# Reshaping a nanobody against a thioesterase

The surface this nanobody covers lies on a thioesterase from Pseudomonadota, where a helix runs alongside the edge of a sheet. It mixes hydrophobic patches with acidic side chains and exposed backbone.

Target sequence: MGHMNVMYYINFFDQASCHALSACGYKWTEMGDQNMGFADVKHTVEYKGEQKVGSPIVVESCVTRRGRTSLTLKHRMTNAETGELAATMEVITIHFDLAARKPVPLREDTIELIDSLLVENPED

Starting nanobody: QVQLQESGGGSVQAGGSLTLSCAASGYTDGILSMGWFRQAPGKENEGVAAISFIFGSTTYADSVKGRFTISRDNAKDTVYLRMNSLKPEDTAIYYCASVHLGSPSGFAPDYWGQGTQVTVSS

Structure prediction before any mutation:
Amino acid sequence: MGHMNVMYYINFFDQASCHALSACGYKWTEMGDQNMGFADVKHTVEYKGEQKVGSPIVVESCVTRRGRTSLTLKHRMTNAETGELAATMEVITIHFDLAARKPVPLREDTIELIDSLLVENPED
Amino acid sequence: QVQLQESGGGSVQAGGSLTLSCAASGYTDGILSMGWFRQAPGKENEGVAAISFIFGSTTYADSVKGRFTISRDNAKDTVYLRMNSLKPEDTAIYYCASVHLGSPSGFAPDYWGQGTQVTVSS
């Protein structure tokens, strides 16, 4: 019986980050065409409980801080059948020009949407 | 054909360091993540570390956290595992693995390297 390994966690959290950024107005397919992206500059992962491969995993995400070029995201991974907390990830990610390899400001047209999604004091 | 080539294995005294590398080639779909796994004699395969090719985030098994560092050379499609403060318990065959865009495997590794032996003596 196999338990979820490091590859499962990183890919679930990556997918959650893509969804959170899309909700903030940054669609992944469009960013690739524009040579723009986000890059993680700091992250903290806490493992809370092992999960078997094939478990019904749900990741809930929120934006906890908006900077000029950055967003802080928090992801909470749970087993949808048992309610068990499997892992959490807090990440600081930066809007990035991939060709120039430089941070760039968050797009002005996304600021109101991002601010409407902020959760400044998320419960664990 | 996708190929993952490990190198850098060997023997070292406890407390020592080694760096493994894994070069990826031959892929047509983009890499989502790469990672390292290990298998000691008589034990199950254990995931050691993984790195996101999308965001650069990393994950580690608790047994190696703080001692091992996974990193990526974006210019060479190569990942590294720097192993510090090695213990006899780290003795194993180390395998590189990758997950790619469009994979039907549901985040199980799509491809594996042939493995490189790491031996840590007391």

Numbering is sequential along each chain and follows no antibody scheme. All structures and outcomes are computed rather than measured, with each effect drawn from comparing predicted interfaces.

Initially, the binder's CDR2 loop covers the target helix around Ile10 and Asp14 and reaches the strand carrying Asp40 and His43. CDR1, CDR3 and framework Phe37 meet the stretch from target Asn5 to Phe12. Each candidate is built on and compared with the reference, the best design so far.

## S52I and I54V

Is it worth making S52I and I54V in CDR2? Probably not; binding is predicted to fall sharply. In the reference, Ser52 rests on target Ile10 and hydrogen-bonds to Asp14, while Ile54 touches target Trp28. Isoleucine cannot supply that bond and valine has less reach, but the candidate has no reliable pose to show which matters.

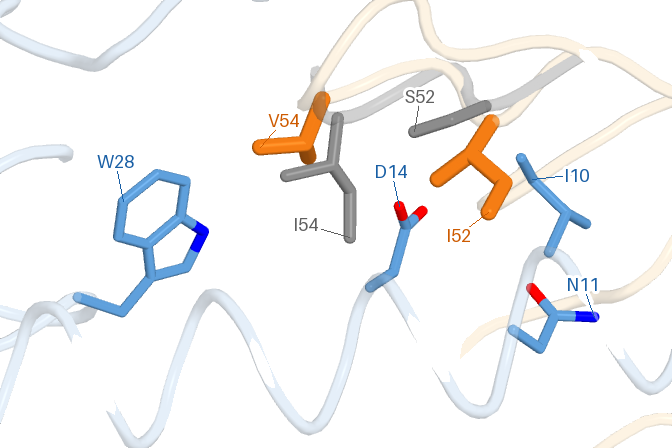
S52I and I54V overlaid on the reference pose near target Ile10, Asp14 and Trp28, with old side chains gray, new ones orange and target residues blue. Only one of the repeated predictions is pictured each time, with dashes for its possible hydrogen bonds; the text counts only contacts that most of the models share.

## I54V and S57N

Does pairing I54V with S57N in CDR2 enhance affinity? No, predicted affinity is greatly diminished. Ser57 hydrogen-bonds to target Asp40 in the reference, but this candidate cannot be placed with confidence. Val54 appears in both losses, making it a suspect, though it is never tested alone.

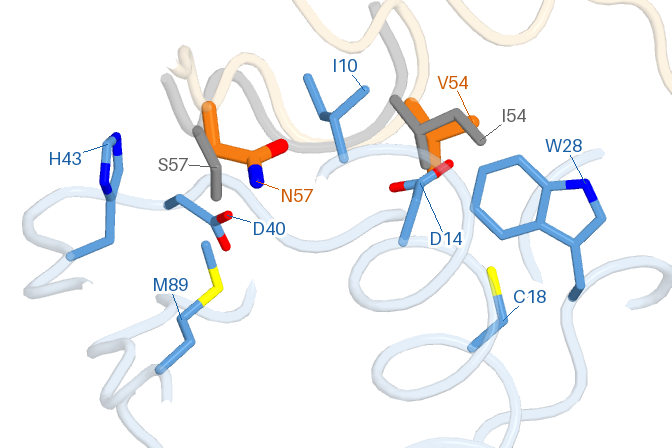
I54V and S57N near target Trp28, Asp40 and His43.

## I54R and S57R

Would I54R with S57R count as affinity maturation? Yes, predicted affinity improves, and this becomes the reference. Arg54 keeps the contact with target Trp28 and adds Cys18. Arg57 forms salt bridges with target Asp14 and Asp40, hydrogen-bonds to Ser17 and the Phe13 backbone, and lies against Ile10, His43 and Met89.

Positive charge plausibly suits this acidic patch, although neither arginine can be credited separately. The gain comes despite binder Ala50 leaving target Ile10 and binder Phe55 losing its backbone bond to Asp40.

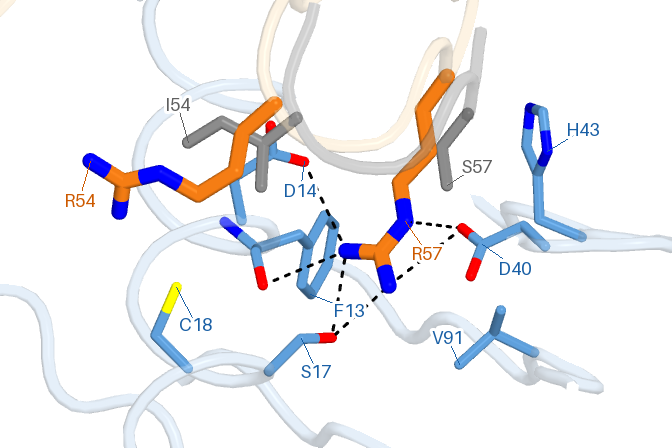
I54R and S57R near target Asp14, Ser17, Cys18 and Asp40.

## P109V

How does P109V in CDR3 rank against the reference? About level in predicted binding, so it is not kept. Pro109 only grazes target Met7, and valine makes no lasting contact. Binder Phe107 also slips off target Tyr8, apparently at little cost.

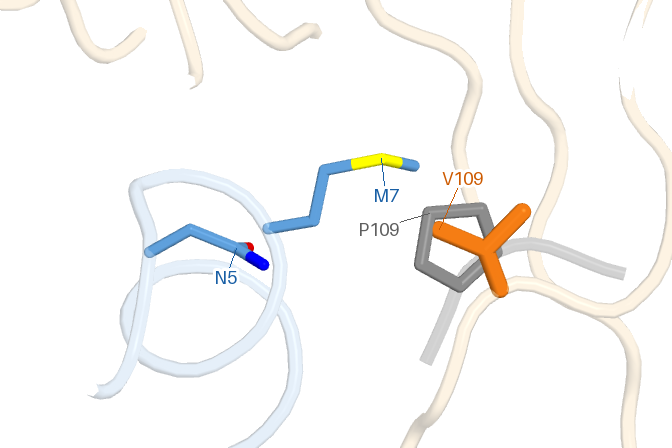
P109V near target Asn5 and Met7.

## S33P and P109I

Do S33P in CDR1 and P109I in CDR3 make the binder less effective? Yes, far less effective in the prediction, with no dependable pose. Proline removes the hydroxyl that bonds Ser33 to target Asn11 and constrains the backbone. Since position 109 tolerates valine, S33P seems the likelier cause.

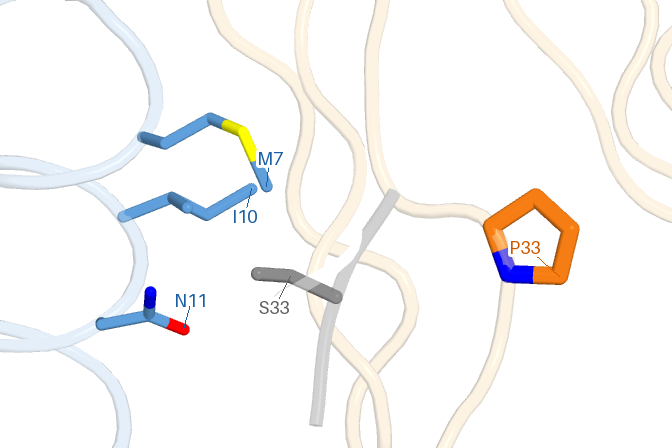
S33P overlaid on the reference pose near target Met7, Ile10 and Asn11.

## S33F

Is S33F worth trying alone? Probably not; a steep drop in binding is predicted, again without a trustworthy pose. Phenylalanine cannot replace serine's hydrogen bond to target Asn11, and its ring may be too large for the space against the helix.

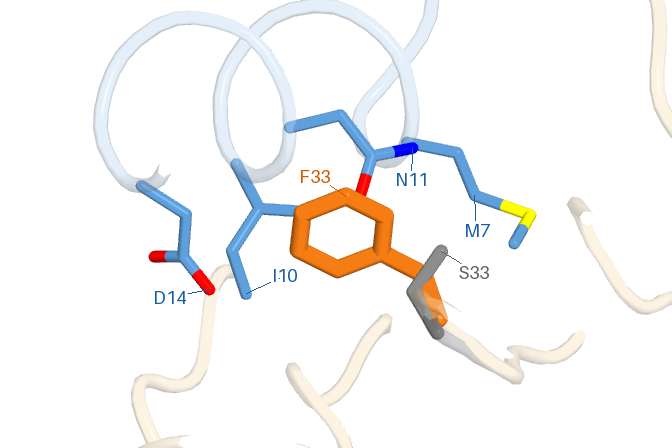
S33F overlaid on the reference pose near target Ile10, Asn11 and Asp14.

## F107D

Does F107D in CDR3 enhance affinity over the reference? No, predicted affinity is comparable, and the reference stays. Phe107 lies against target Tyr8, Asn11 and Phe12, whereas aspartate just brushes Tyr8. The aromatic contact seems to contribute little overall.

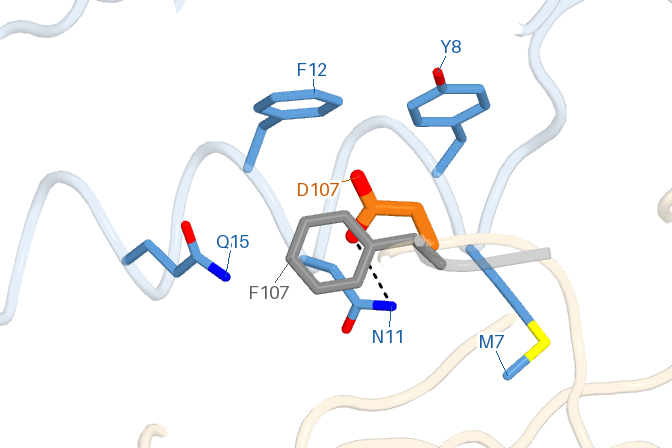
F107D near target Tyr8, Asn11 and Phe12.

## F107P

Would F107P mature affinity? No, predicted affinity stays flat, and proline is not adopted. It retains contact with target Tyr8 and Asn11 but gives up Phe12, another sign that this position does not need an aromatic ring.

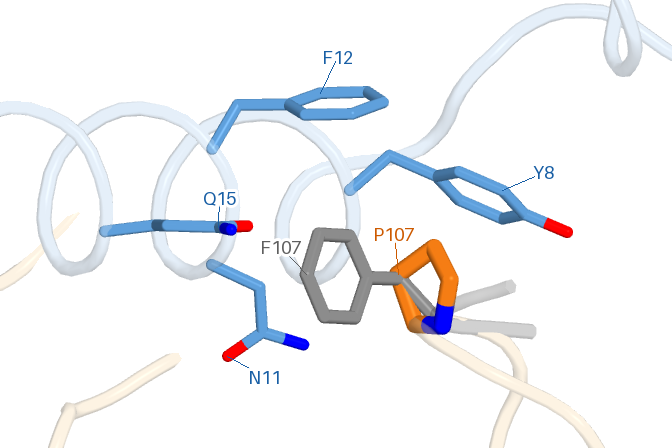
F107P near target Tyr8, Asn11 and Phe12.

## T59L and F107S

Where does a candidate with T59L in CDR2 and F107S in CDR3 rank? Far above the reference in predicted binding, and it takes over. Thr59 touches target Val6 and Ile10 and hydrogen-bonds to the Val6 backbone. Leucine trades that bond for a broader hydrophobic fit against Val6, Tyr9, Ile10 and Val45. Ser107 merely skims target Tyr8.

Binder Tyr60 gains a backbone hydrogen bond to target Tyr47, and the lost Ala50 and Phe55 contacts return. Given the neutral substitutions at 107, leucine is the likelier source of the gain, though the pair does not isolate it.

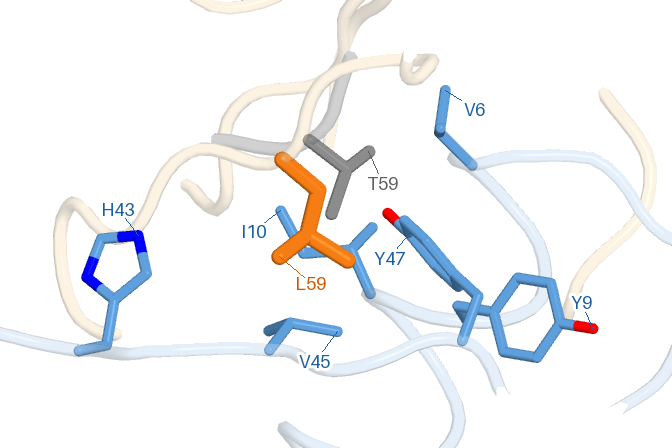
T59L near target Val6, Tyr9, Ile10 and Val45.

## S33N and A108I

Do S33N in CDR1 and A108I in CDR3 leave the binder less effective? No, it is predicted to be more effective, and both are carried forward. Asn33 gives up serine's bond to target Asn11 and settles against Met7 and Ile10. Ile108, like alanine, scarcely reaches target Tyr8. Either could be responsible, but the bond from position 33 appears dispensable, so the proline and phenylalanine losses may reflect shape instead.

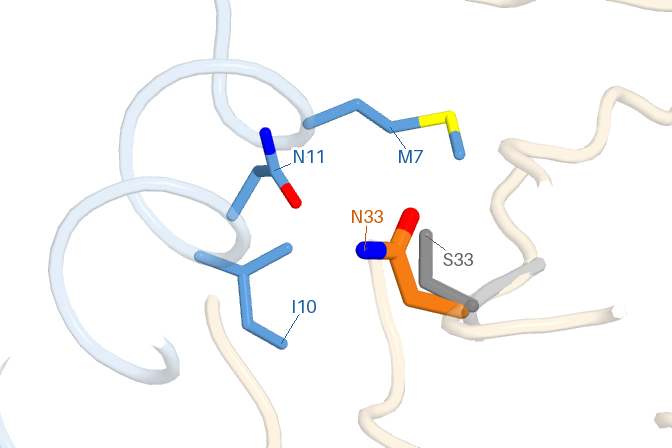
S33N near target Met7, Ile10 and Asn11.

## S105D

Is S105D in CDR3 worthwhile? Probably, yes. A gain in binding is predicted, and it joins the reference. Neither serine nor aspartate holds a persistent contact with the target, so the contacts do not explain the improvement.

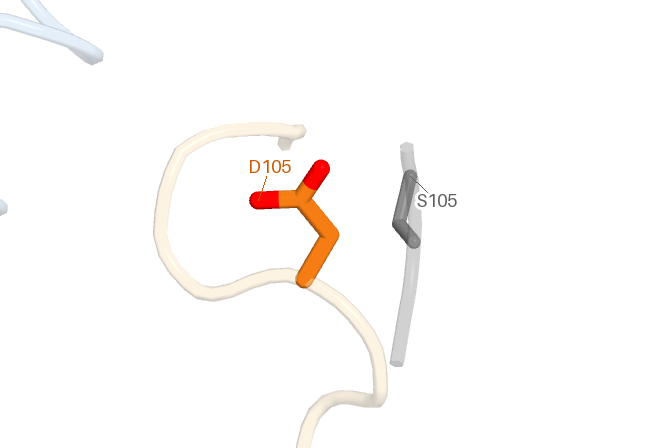
S105D, with no target residue close enough to be drawn.

## G106Y and I108F

Do G106Y and I108F in CDR3 enhance affinity? No, predicted affinity is diminished, and both are dropped. Tyr106 leans on target Asn11, which glycine only grazes, while Phe108 stays as marginal to Tyr8 as isoleucine. The contacts give no clear cause, though losing glycine's flexibility could strain the loop.

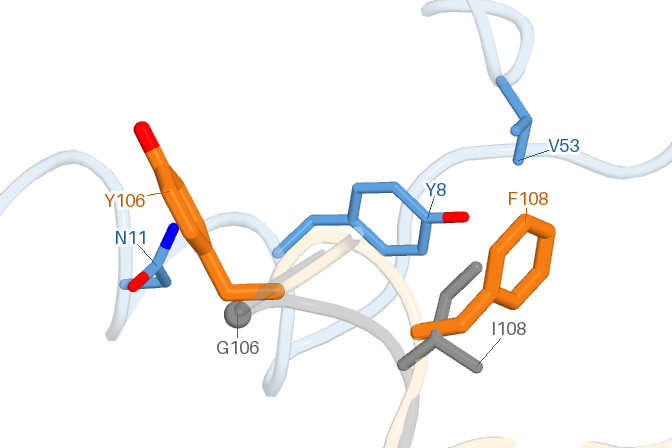
G106Y and I108F near target Tyr8, Asn11 and Val53.

## G35L and F55Y

Would G35L at the end of CDR1 and F55Y in CDR2 mature affinity? No, they are predicted to erode it severely, and the reference stands. Phe55 nestles among target Asp14, Ser17, Cys18, Leu21, Trp28 and Phe38. Tyrosine keeps the backbone bond to Asp40 and adds a bond to the Cys18 backbone, but loses Trp28 and Phe38. Leu35 presses on target Met7, which glycine hardly reaches.

The pose shifts, bringing binder Leu32, Phe37 and Val99 into new contacts while Ala50, Ser52 and Arg54 each lose one. Either the hydroxyl in a largely hydrophobic pocket or the bulk at 35 could be displacing the binder.

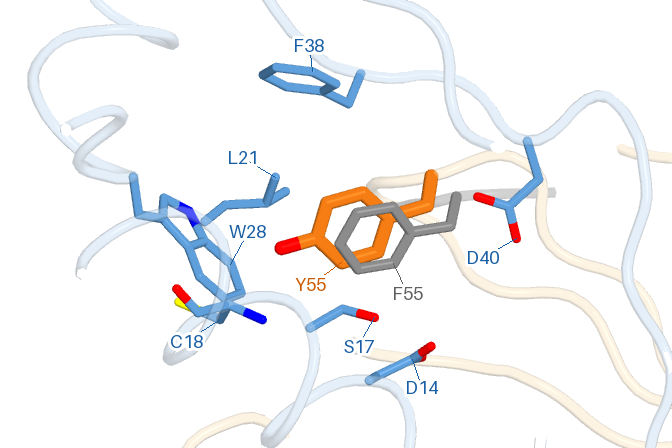
F55Y near target Cys18, Leu21, Trp28 and Phe38.

## R57T

How should R57T in CDR2 be ranked? Level with the reference in predicted binding, so arginine stays. Threonine gives up both salt bridges and the bonds to target Phe13 and Ser17, yet hydrogen-bonds to Asp40 and touches His43 and Met89. In this setting, arginine's larger network seems to offer no net advantage, perhaps because burying a charge has its own cost.

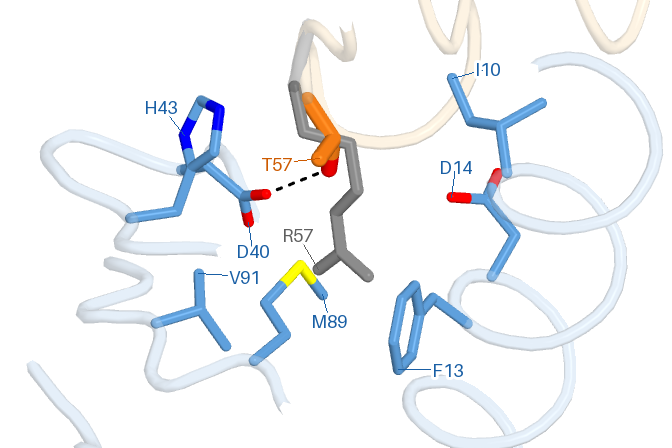
R57T near target Asp40, His43 and Met89.

## R57H and S107Y

Do R57H in CDR2 and S107Y in CDR3 render the binder less effective? Yes, much less effective by prediction, and neither is kept. His57 hydrogen-bonds to target Ser17 and Asp40 and lies against Ile10, Phe13, Met89 and Val91, but loses His43 and the salt bridges. Binder Arg54 now pairs with target Asp14.

In the current reference, Ser107 touches target Tyr8 and hydrogen-bonds to Asn11; tyrosine keeps only the Tyr8 contact. Since threonine manages without the salt bridges, histidine's shape or Tyr107 seems a likelier cause than lost charge.

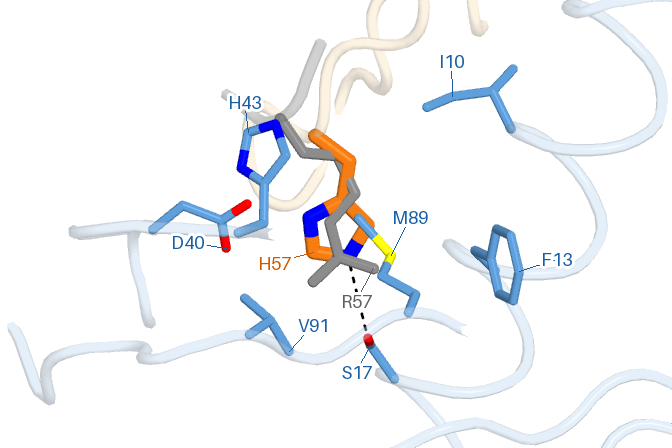
R57H near target Phe13, Ser17, Asp40 and Val91.

## G106S and S107Y

Is G106S with S107Y in CDR3 worth making? Probably not; predicted binding falls a long way, leaving the reference unchanged. Ser106 adds a backbone hydrogen bond to target Asn11, while Tyr107 spreads over Tyr8, Asn11 and Phe12 but loses serine's bond to Asn11. Tyr107 and the replacement of Gly106 each now feature in two losses, though neither is isolated.

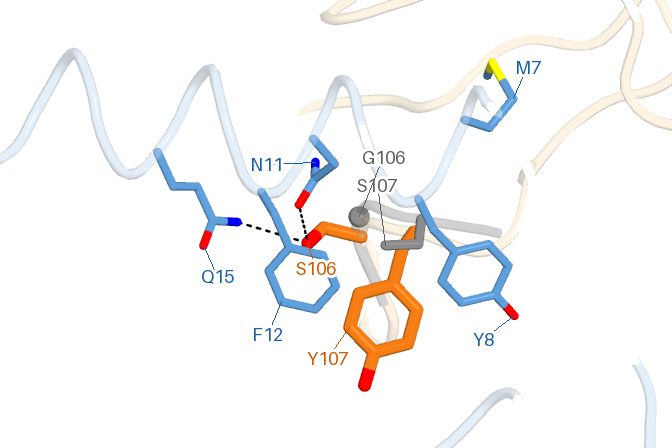
G106S and S107Y near target Tyr8, Asn11 and Phe12.

## L59A

Does L59A in CDR2 enhance affinity over the reference? No, predicted affinity is sharply diminished, and leucine stays. Alanine reaches only target Val6, abandoning Tyr9, Ile10 and Val45, and binder Tyr60 loses its backbone bond to target Tyr47. This single substitution suggests that filling the hydrophobic patch matters and helps hold the neighboring backbone in place.

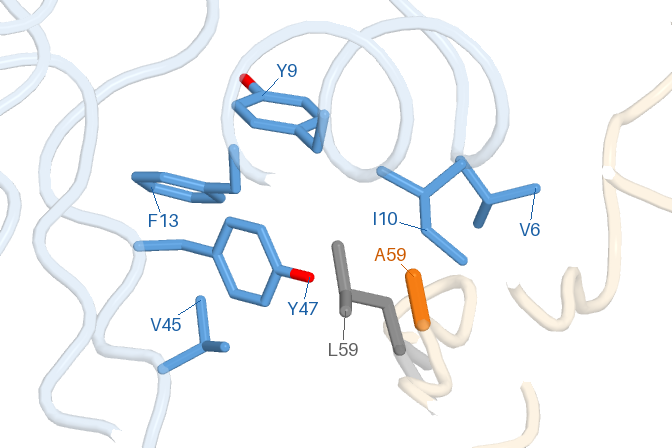
L59A near target Val6, Tyr9, Ile10 and Val45.

## What this target wants from a binder

The best design carries S33N, I54R, S57R, T59L, S105D, F107S and A108I. Its modelled interface is confident, and its predicted binding far exceeds that of the starting nanobody.

Final sequence: QVQLQESGGGSVQAGGSLTLSCAASGYTDGILNMGWFRQAPGKENEGVAAISFRFGRTLYADSVKGRFTISRDNAKDTVYLRMNSLKPEDTAIYYCASVHLGSPDGSIPDYWGQGTQVTVSS

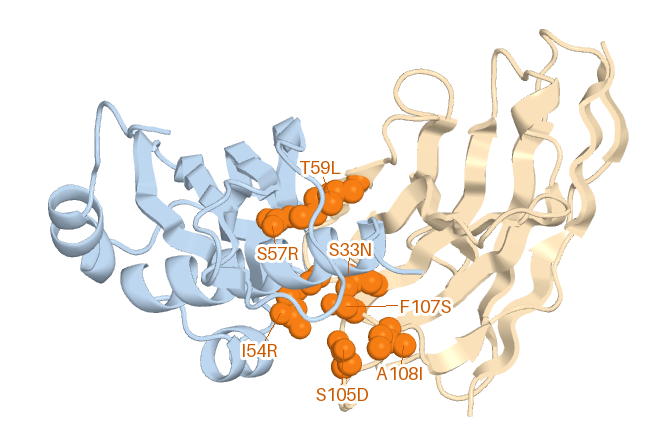
The final complex, with the target pale blue, the binder pale orange and side chains that differ from the start shown as orange spheres.

The predictions favor an interface carried by CDR2. The clearest preference is for a sizeable hydrophobic side chain, leucine, at binder position 59, against target Val6, Tyr9, Ile10 and Val45. Phe55 fills the pocket lined by target Leu21, Trp28 and Phe38, although it is never varied alone. Arg54 lies against Trp28, and position 57 accepts arginine or threonine, both of which engage target Asp40. Binder Ser52 bonds to target Asp14, while the backbones of Phe55, Thr58 and Tyr60 fasten to the target strand.

Elsewhere, the predictions favor a modest polar residue at binder position 33, glycine at 106, serine at 107 and, for reasons the contacts do not reveal, aspartate at 105. They argue directly against phenylalanine at 33 and alanine at 59. Pro33, Leu35, Ile52, Val54, Tyr55, Asn57, His57, Tyr107, Phe108 and replacements of Gly106 also call for caution, though they lose only in combination. Extra contacts alone are a poor guide here, since several candidates add them and still lose predicted affinity.